Side-chain swaps in an antibody Fv designed against a DUF1905 domain

The target, a DUF1905 domain-containing protein from the Terrabacteria group: MHIVFDGEIIFWRGPAPWYFVTVPEVESREIKAISNVVTYGWGVIPVRVRIGDTEWKTSLFPKDDRYLVPIKADIRKAEQLEEGDEVTVELEIQE

The starting Fv: VH: DVQLQESGPGLVKPSQSLSLTCTVTGYSNLNKVSSNWIRQFPGNKLEWMGYINGRGNTVYNPSLKSRISITRDTSKNQFFLQLNSVTTEDTATYYCAISNTTTNYWGQGTLVTVSA VL: DIVLTQSPTIMSVSPGEKVTLTCSASSSSPYDFLYWYQQKPGSSPKVWIYSIIFLASGVPARFSGSGSGTSYSLTISSMEAEDAASYFCLQVYNKIATFGGGTKLELK

Folding the sequences together gives this model.
């Protein structure tokens, strides 16, 4: 499954700070519909992500009936990303 | 209320096969979850044994690969563990569990003792 | 295979103390996935923290999760009697789930 969407970099100010992009509702439903096939068990959904010129692997973080894409510090530095920036995100989910 | 219940013999002799059933009630479609077996040894160490996914594909812990089989009967909302050639080191509490991105339910566990 | 090491095996703390439980992976996973489970005697394990940082439903706000790469932590800002339990970390890599050896947290 290949998904492309636009989203805003958000800051999660929990006890441990994280940066995410939220997968939109329609795309989250599409991912959920195949999750039983693509998961590694335990609800882990491995993904390959591209923003700009940077591609990396992670897993989708489920939250509030959506999925969050974690954006780690090395990725934010490489693409000069800050909270509030709008980005185009490409996700690849291997069946 | 979703409930999982392990059932099967509590005593198994060495070299025999351990067979357990997980019965899921109160909701659930096994085509929508991964169905897992986990065991807990004396001394509390947990080991994930394997799963069968919503399409019927299996993944096993490599430490058990030659001895383990996980199957299911979706019409009865059940899935099964078979562990061959058991030894006393297989004495543990066996849990079944179902999971997806929004679901994580465990049974209460059943003790299986492997003894002559 | 990934090995998850939790140290110490047993930790005794007084009420009100800050608690930090650690989980160390033998290698880094590209998937950034770690769960914490709480288990009390006579009960099955319960998901306590999922996706490294998110508290499961009903988990008190004094709990938090952190970490990345090979090092992860569960923190209790102020120990309470009900927090006495065994805590296990879980990682999934290449479809294989691995539990840590667990830390038994006791009230002193």
């Amino acid at each position: 499954m290949h998904i492309v969407f636009d989203g805003e970099i958000i800051f999660w100010r929990g006890p441990a700070p994280w940066y995410f992009v939220t997968v939109p509702e329609v795309e989250s439903r599409e991912i959920k519909a195949i999750s039983n096939v693509v998961t590694y068990g335990w609800g882990v959904i491995p993904v390959r992500v591209r923003i700009g010129d940077t591609e990396w692997k992670t897993s989708l973080f489920p939250k509030d009936d959506r999925y969050l894409v974690p954006i780690k510090a090395d990725i934010r530095k490489a693409e000069q990303l800050e909270e509030g920036d709008e980005v185009t995100v490409e996700l690849e989910i291997q069946e | 209320d979703v409930q999982l219940q392990e059932s099967g013999p509590g005593l198994v002799k060495p070299s025999q096969s351990l067979s357990l059933t997980c019965t899921v009630t109160g909701y659930s479609n096994l085509n929508k979850v991964s169905s897992n077996w986990i065991r807990q040894f004396p001394g509390n160490k947990l080991e994930w044994m394997g799963y069968i996914n919503g399409r019927g594909n299996t993944v096993y812990n490599p430490s058990l690969k030659s001895r383990i089989s996980i199957t299911r009967d979706t019409s009865k909302n059940q899935f099964f563990l078979q562990l061959n050639s058991v030894t006393t080191e297989d004495t543990a509490t066996y849990y079944c569990a179902i999971s997806n991105t929004t679901t994580n339910y465990w049974g209460q566990g059943t003790l299986v003792t492997v003894s002559a | 295979d990934i090995v998850l090491t939790q140290s110490p095996t047993i930790m005794s703390v007084s009420p009100g103390e800050k608690v930090t439980l650690t989980c160390s992976a033998s290698s880094s996973s590209p998937y950034d996935f770690l769960y914490w489970y709480q288990q009390k005697p006579g009960s099955s394990p319960k998901v306590w923290i999922y996706s490294i940082i998110f508290l499961a439903s009903g988990v008190p706000a004094r709990f938090s999760g952190s970490g990345s790469g090979t090092s992860y932590s569960l923190t209790i800002s102020s120990m309470e009697a009900e927090d006495a339990a065994s805590y296990f970390c879980l990682q999934v890599y290449n479809k294989i789930a691995t539990f840590g050896g667990g830390t038994k947290l006791e009230l002193k």

The site centred on the target loop from T39 to I45. In the starting design, its W42 sat among VH and VL side chains, while VL CDR-L2 lay against strand residues including W12, W18, F20 and F61. Binder residues are labelled VH or VL, and unlabelled residues belong to the target. Numbering is sequential along each chain and follows no antibody scheme.

All structures and binding effects here came from prediction, not from laboratory measurement. Each trial made one swap in the reference, meaning the best design up to that point.

In trial 1, VL D32K was predicted to be an affinity-reducing change. The aspartate, in CDR-L1, had formed a salt bridge with K72 and a hydrogen bond to T58. Lysine kept neither and only grazed F61, and neighbouring VL Y31 lost hydrogen bonds to Y40 and S59. A positive charge probably suited the neighbourhood of K72 poorly. The starting design remained the reference.

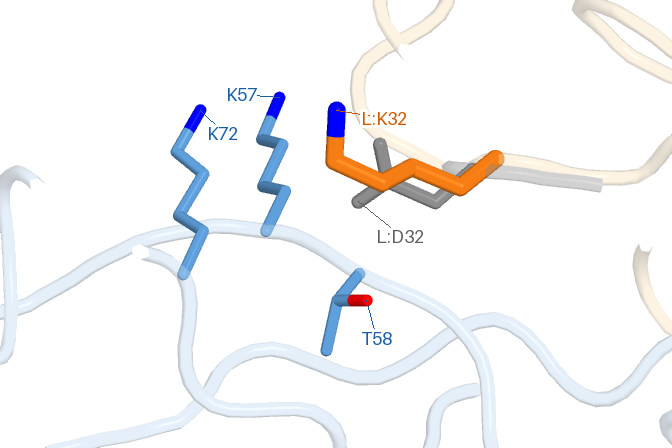
VL D32K near K57, T58 and K72, with the old side chain in gray, the new one in orange and target residues in blue. Only one of the repeated predictions is pictured each time, with dashes for its possible hydrogen bonds; the text follows the consensus of the predictions, so the two can differ.

The thing to know about trial 2, VH T102D, was that it strengthened the modelled interaction. The threonine, in CDR-H3, had made no lasting contact with the target. Aspartate formed a salt bridge with K32, on a target helix, which apparently outweighed the like charge of nearby D65 and the loss of some CDR-L1 contacts. This design became the reference.

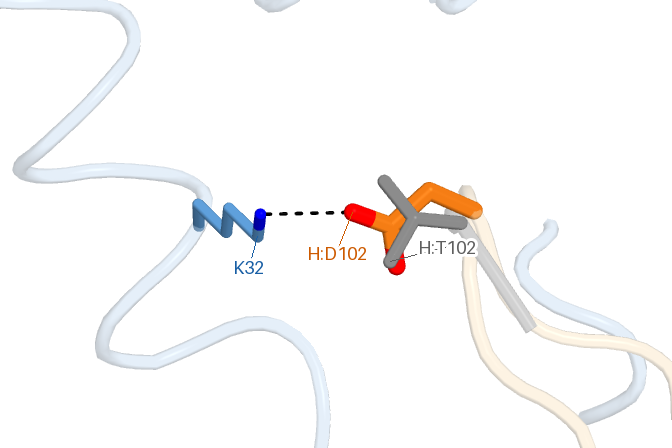
VH T102D beside target K32.

With VL Y35F in trial 3, the complex was expected to form about as readily as before. The CDR-L1 tyrosine had packed against W42, and phenylalanine did so too while also reaching V44. A few contacts slipped elsewhere, including that of VH I38 with W42. The ring seemed sufficient without its hydroxyl, but the swap was not kept.

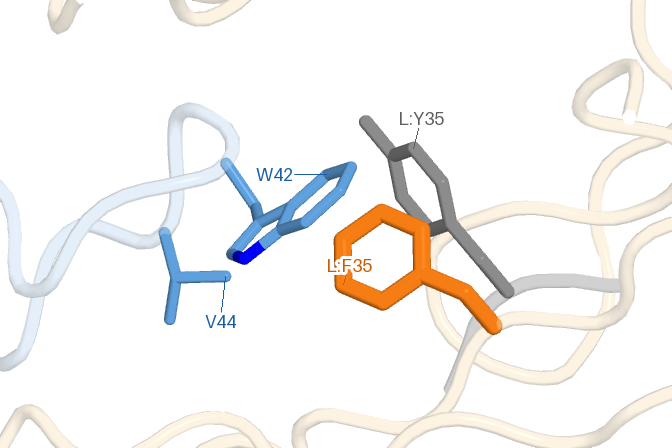
VL Y35F with target W42 and V44.

When VL Y50L was made in trial 4, predicted binding went down. This framework tyrosine had rested against P62, whereas leucine found no stable contact. VL F33, VL Y35 and VL Y37 also lost interactions with W42. Aromatic rings stack well on proline, and the shorter, branched leucine probably could not supply that surface. The tyrosine stayed.

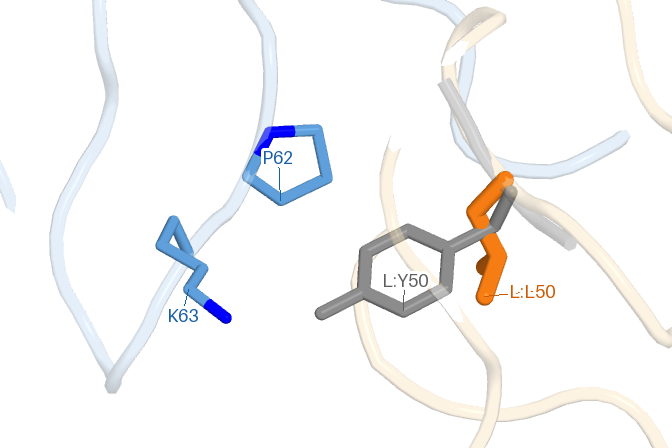
VL Y50L with target P62 and K63.

Trial 5, VL I52W, was computed to be a strongly affinity-reducing change. The CDR-L2 isoleucine had packed against W18. Tryptophan touched both W18 and F61, and new contacts appeared elsewhere, although VL D32 stopped packing on K72 and VL F33 on W42. These contacts did not explain so large a drop; the bulky ring may have strained the fit. The swap was discarded.

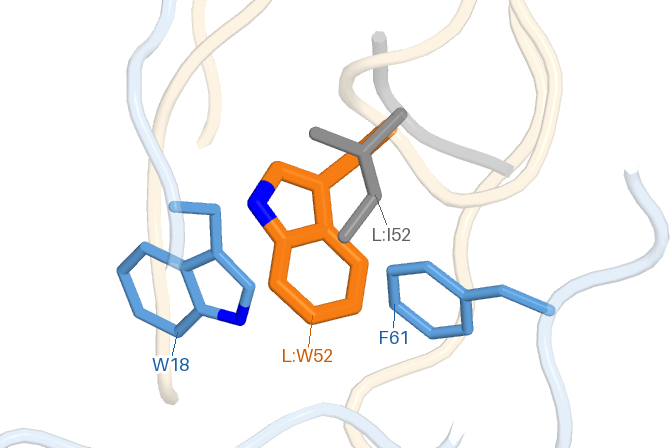
VL I52W with target W18 and F61.

In trial 6, VH N100I left the predicted interaction much as it was. The CDR-H3 asparagine had only brushed W42 and G43, and isoleucine made no consistent contact. VH T101 lost its hold on G43 and I45 and its hydrogen bond to Y67, while VH D102 gained packing on P62 and VH N104 on W42. These shifts perhaps cancelled out, and the reference was unchanged.

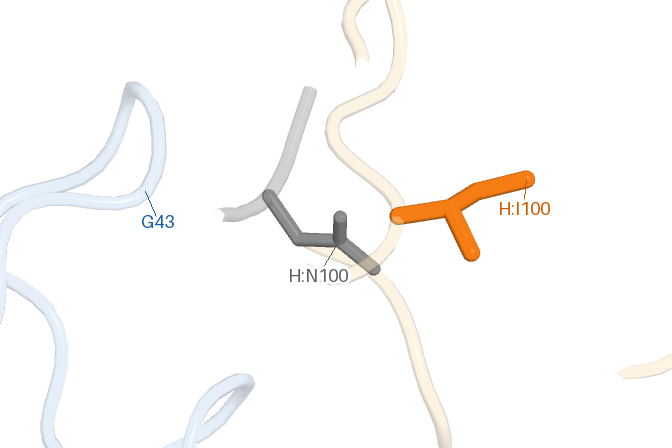
VH N100I near target G43.

After VL L90V in trial 7, the modelled complex formed about as readily as the reference. Leucine, in CDR-L3, had packed against W42, which the shorter valine scarcely reached. Elsewhere, VH G54 gained a backbone hydrogen bond with target N36. This part of the pocket around W42 seemed to tolerate a little slack, but leucine was retained.

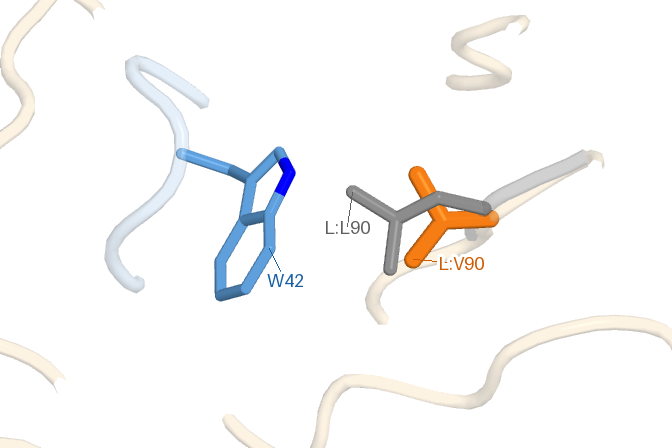
VL L90V beside target W42.

With VL A97P in trial 8, predicted binding went up. Both alanine and proline packed against W42 from CDR-L3, and the only other difference was that VL D32 stopped packing on K72, so no new contact accounted for the gain. Proline restricts the backbone and offers more nonpolar surface, and either might have improved the pocket. This design, carrying VH T102D and VL A97P, became the reference.

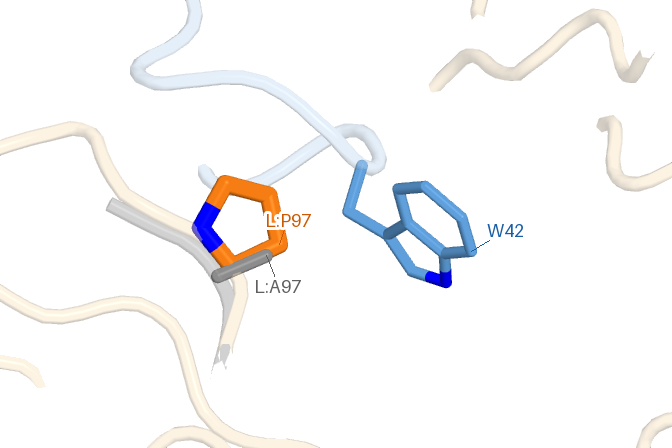
VL A97P beside target W42.

In trial 9, VH S99G was an affinity-reducing change in the prediction. The CDR-H3 serine had touched W42 only lightly, and glycine lost even that. Further along the loop, VH T101 lost its packing on I45 and Y67 and its hydrogen bond to Y67. Glycine's flexibility may have loosened the loop, which would explain a loss two residues away. The swap was dropped.

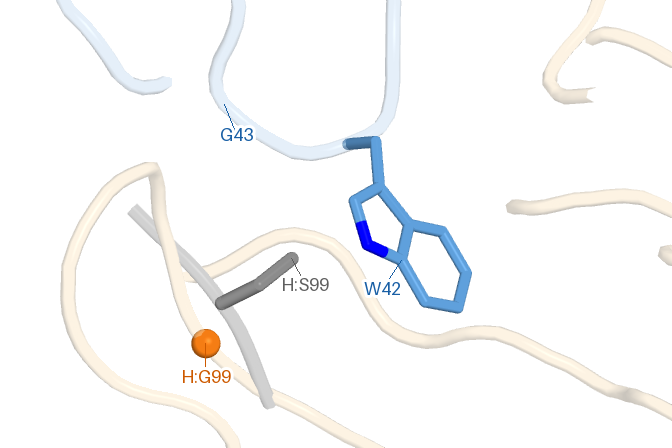
VH S99G with target W42 and G43.

Trial 10, VL D32E, left the computed interaction essentially alone. Glutamate preserved the salt bridge that aspartate had made with K72 and added packing against that lysine. Read alongside trial 1, this suggested that negative charge mattered more here than side-chain length. The reference kept its aspartate.

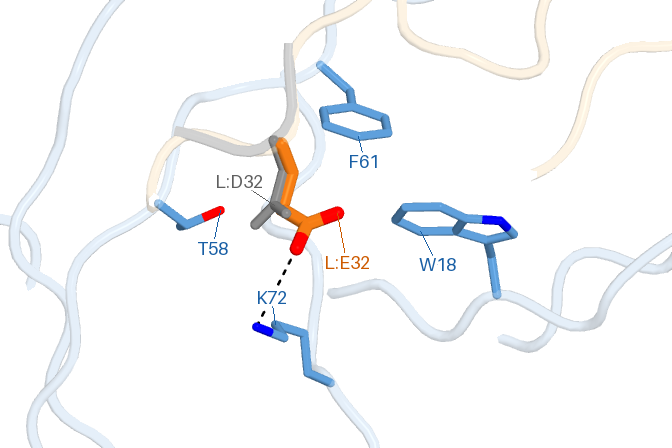
VL D32E with target W18, T58, F61 and K72.

Once the binder carried VL Y31N, in trial 11, the complex was expected to form less readily. The CDR-L1 tyrosine had spread across Y40, P46, T58 and S59, with a backbone hydrogen bond to S59. Asparagine retained only the packing on P46 and T58, and VL F33 lost contact with W42. A small amide was probably unable to span loop and strand as the ring had. Tyrosine stayed.

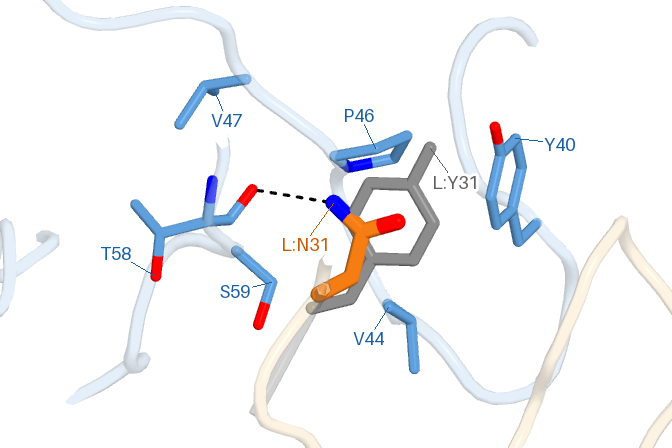
VL Y31N with target Y40, V44, P46, V47, T58 and S59.

When VL Y31A was made in trial 12, predicted binding fell. Alanine kept the backbone hydrogen bond to S59 but none of the tyrosine's packing, and VH W48 and VL F33 both lost contact with W42. Since asparagine and alanine each fell short, the broad aromatic surface was the likely asset at this position. The reference stood.

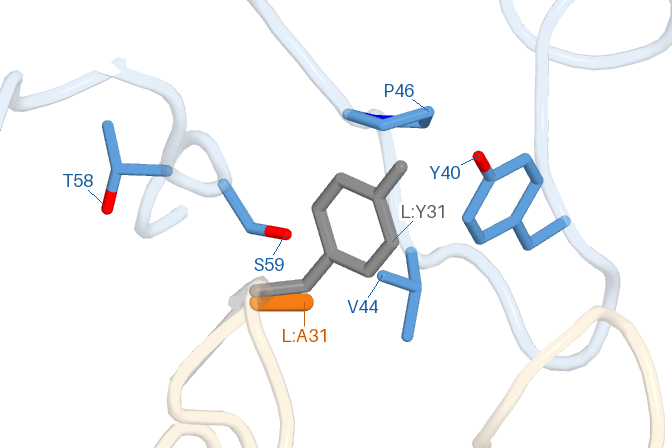
VL Y31A with target Y40, V44, P46, T58 and S59.

Trial 13, VL F54Y, was modelled as an affinity-reducing change. The CDR-L2 phenylalanine had nestled among W12, F20, F61, K63 and L68. Tyrosine kept the contacts with F61, K63 and L68 but lost W12 and F20, although VL Y31 regained a hydrogen bond to Y40. The added hydroxyl probably fitted poorly in this largely hydrophobic patch. The swap was not kept.

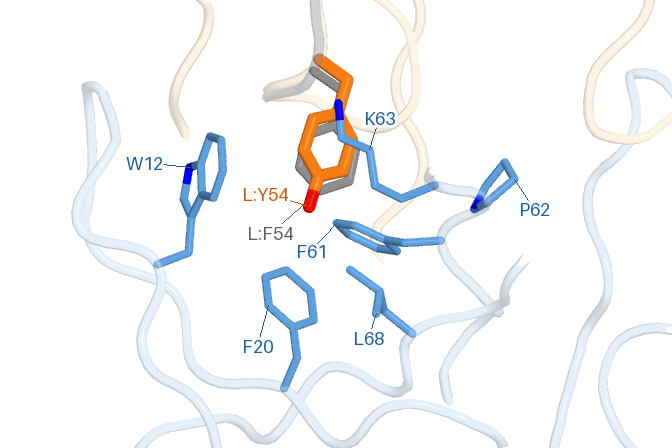
VL F54Y with target W12, F20, F61, P62, K63 and L68.

The point about trial 14, VH D102N, was that it weakened the predicted interaction. Asparagine packed on P62 and removed the like charge near D65, but gave up the salt bridge with K32, and VH T101 lost contact with G43. Asparagine is close to aspartate in shape, so this supported charge as the source of the gain in trial 2. Aspartate was retained.

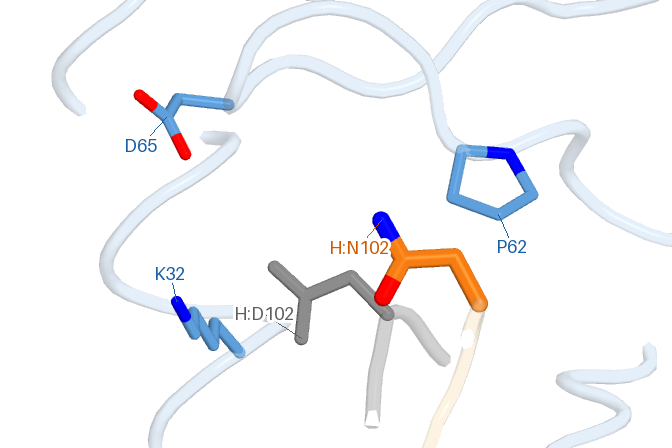
VH D102N with target K32, P62 and D65.

With VL F33Y in trial 15, the complex was predicted to form about as readily as before. The CDR-L1 phenylalanine had packed on W42 and V44. Tyrosine kept V44 and exchanged W42 for P62, while VL Y31 picked up packing on K57 and VL D32 on K72. Unlike VL position 54, this spot seemed to have room for a hydroxyl. The reference did not change.

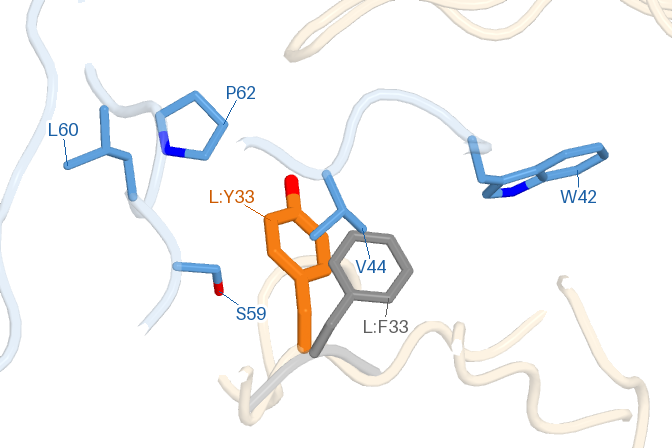
VL F33Y with target W42, V44, S59, L60 and P62.

When VL I52T was made in trial 16, computed binding went down. The smaller, more polar threonine hardly reached W18, where isoleucine had packed. VL F33 exchanged W42 for F61, and VL Y35 gained a hydrogen bond to the W42 backbone. Together with trial 5, this suggested that the position needed a hydrophobic side chain of moderate size. Isoleucine stayed.

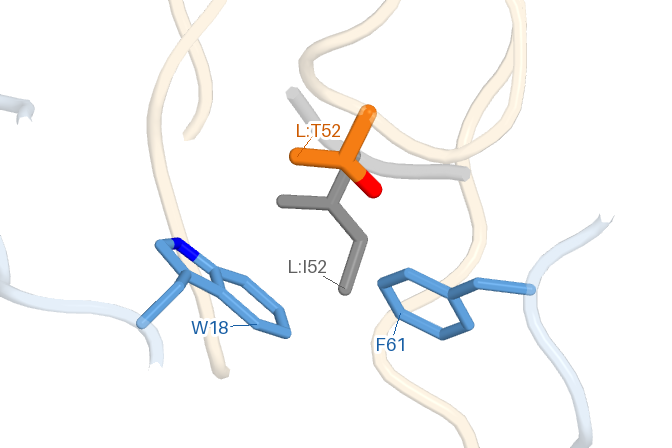
VL I52T with target W18 and F61.

In trial 17, VH S99N was predicted to be an affinity-enhancing change. Serine had grazed W42, and asparagine grazed both W42 and G43. The clearer gains lay across the interface, where VL P30 packed on Y40 and VL K95 formed a backbone hydrogen bond with it. Given the loss with glycine, a somewhat larger side chain may have helped seat the target loop, though the direct contacts were too faint to establish this. The swap was kept.

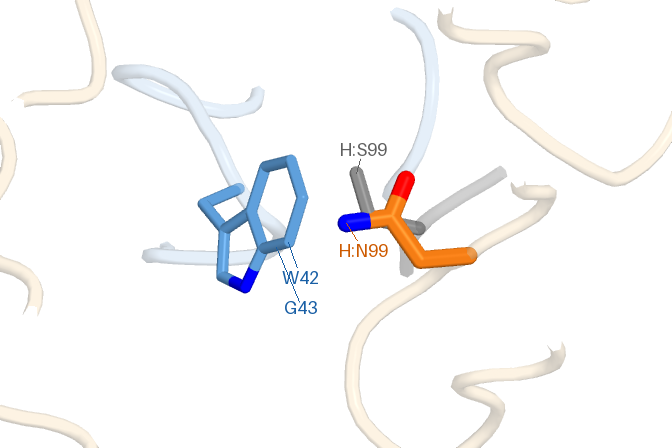
VH S99N with target W42 and G43.

The best design overall therefore carried VH S99N, VH T102D and VL A97P. Its predicted binding was far better than that of the starting design, and its interface was modelled with confidence.

Its sequence: VH: DVQLQESGPGLVKPSQSLSLTCTVTGYSNLNKVSSNWIRQFPGNKLEWMGYINGRGNTVYNPSLKSRISITRDTSKNQFFLQLNSVTTEDTATYYCAINNTDTNYWGQGTLVTVSA VL: DIVLTQSPTIMSVSPGEKVTLTCSASSSSPYDFLYWYQQKPGSSPKVWIYSIIFLASGVPARFSGSGSGTSYSLTISSMEAEDAASYFCLQVYNKIPTFGGGTKLELK

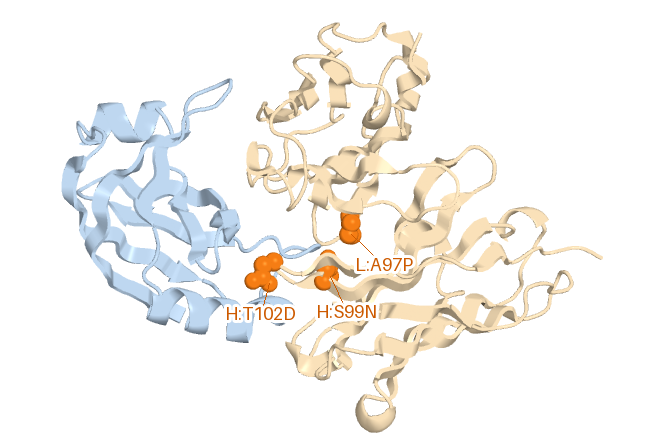
The whole final complex, with the target in pale blue, the binder in pale orange and side chains that differ from the start as orange spheres.

For this target, the predictions favored enclosing W42 in a largely hydrophobic pocket built from both chains, including VH I38, VH W48, VH W106, VL Y35, VL Y37 and a proline at VL 97. Around it, they favored tyrosine at VL 31 across Y40, P46 and T58, tyrosine at VL 50 against P62, isoleucine at VL 52 against W18, and phenylalanine at VL 54 in the patch around W12 and F20. The target's lysines were best met with acids: aspartate or glutamate at VL 32 for K72, and aspartate at VH 102 for K32. Asparagine was preferred at VH 99, while VL 33, VL 35 and VL 90 tolerated conservative swaps and VH 100 accepted isoleucine.

The predictions argued against a positive charge at VL 32, a neutral residue at VH 102, glycine at VH 99, smaller non-aromatic residues at VL 31 or VL 50, a hydroxyl on the ring at VL 54, and either a bulky ring or a small polar side chain at VL 52.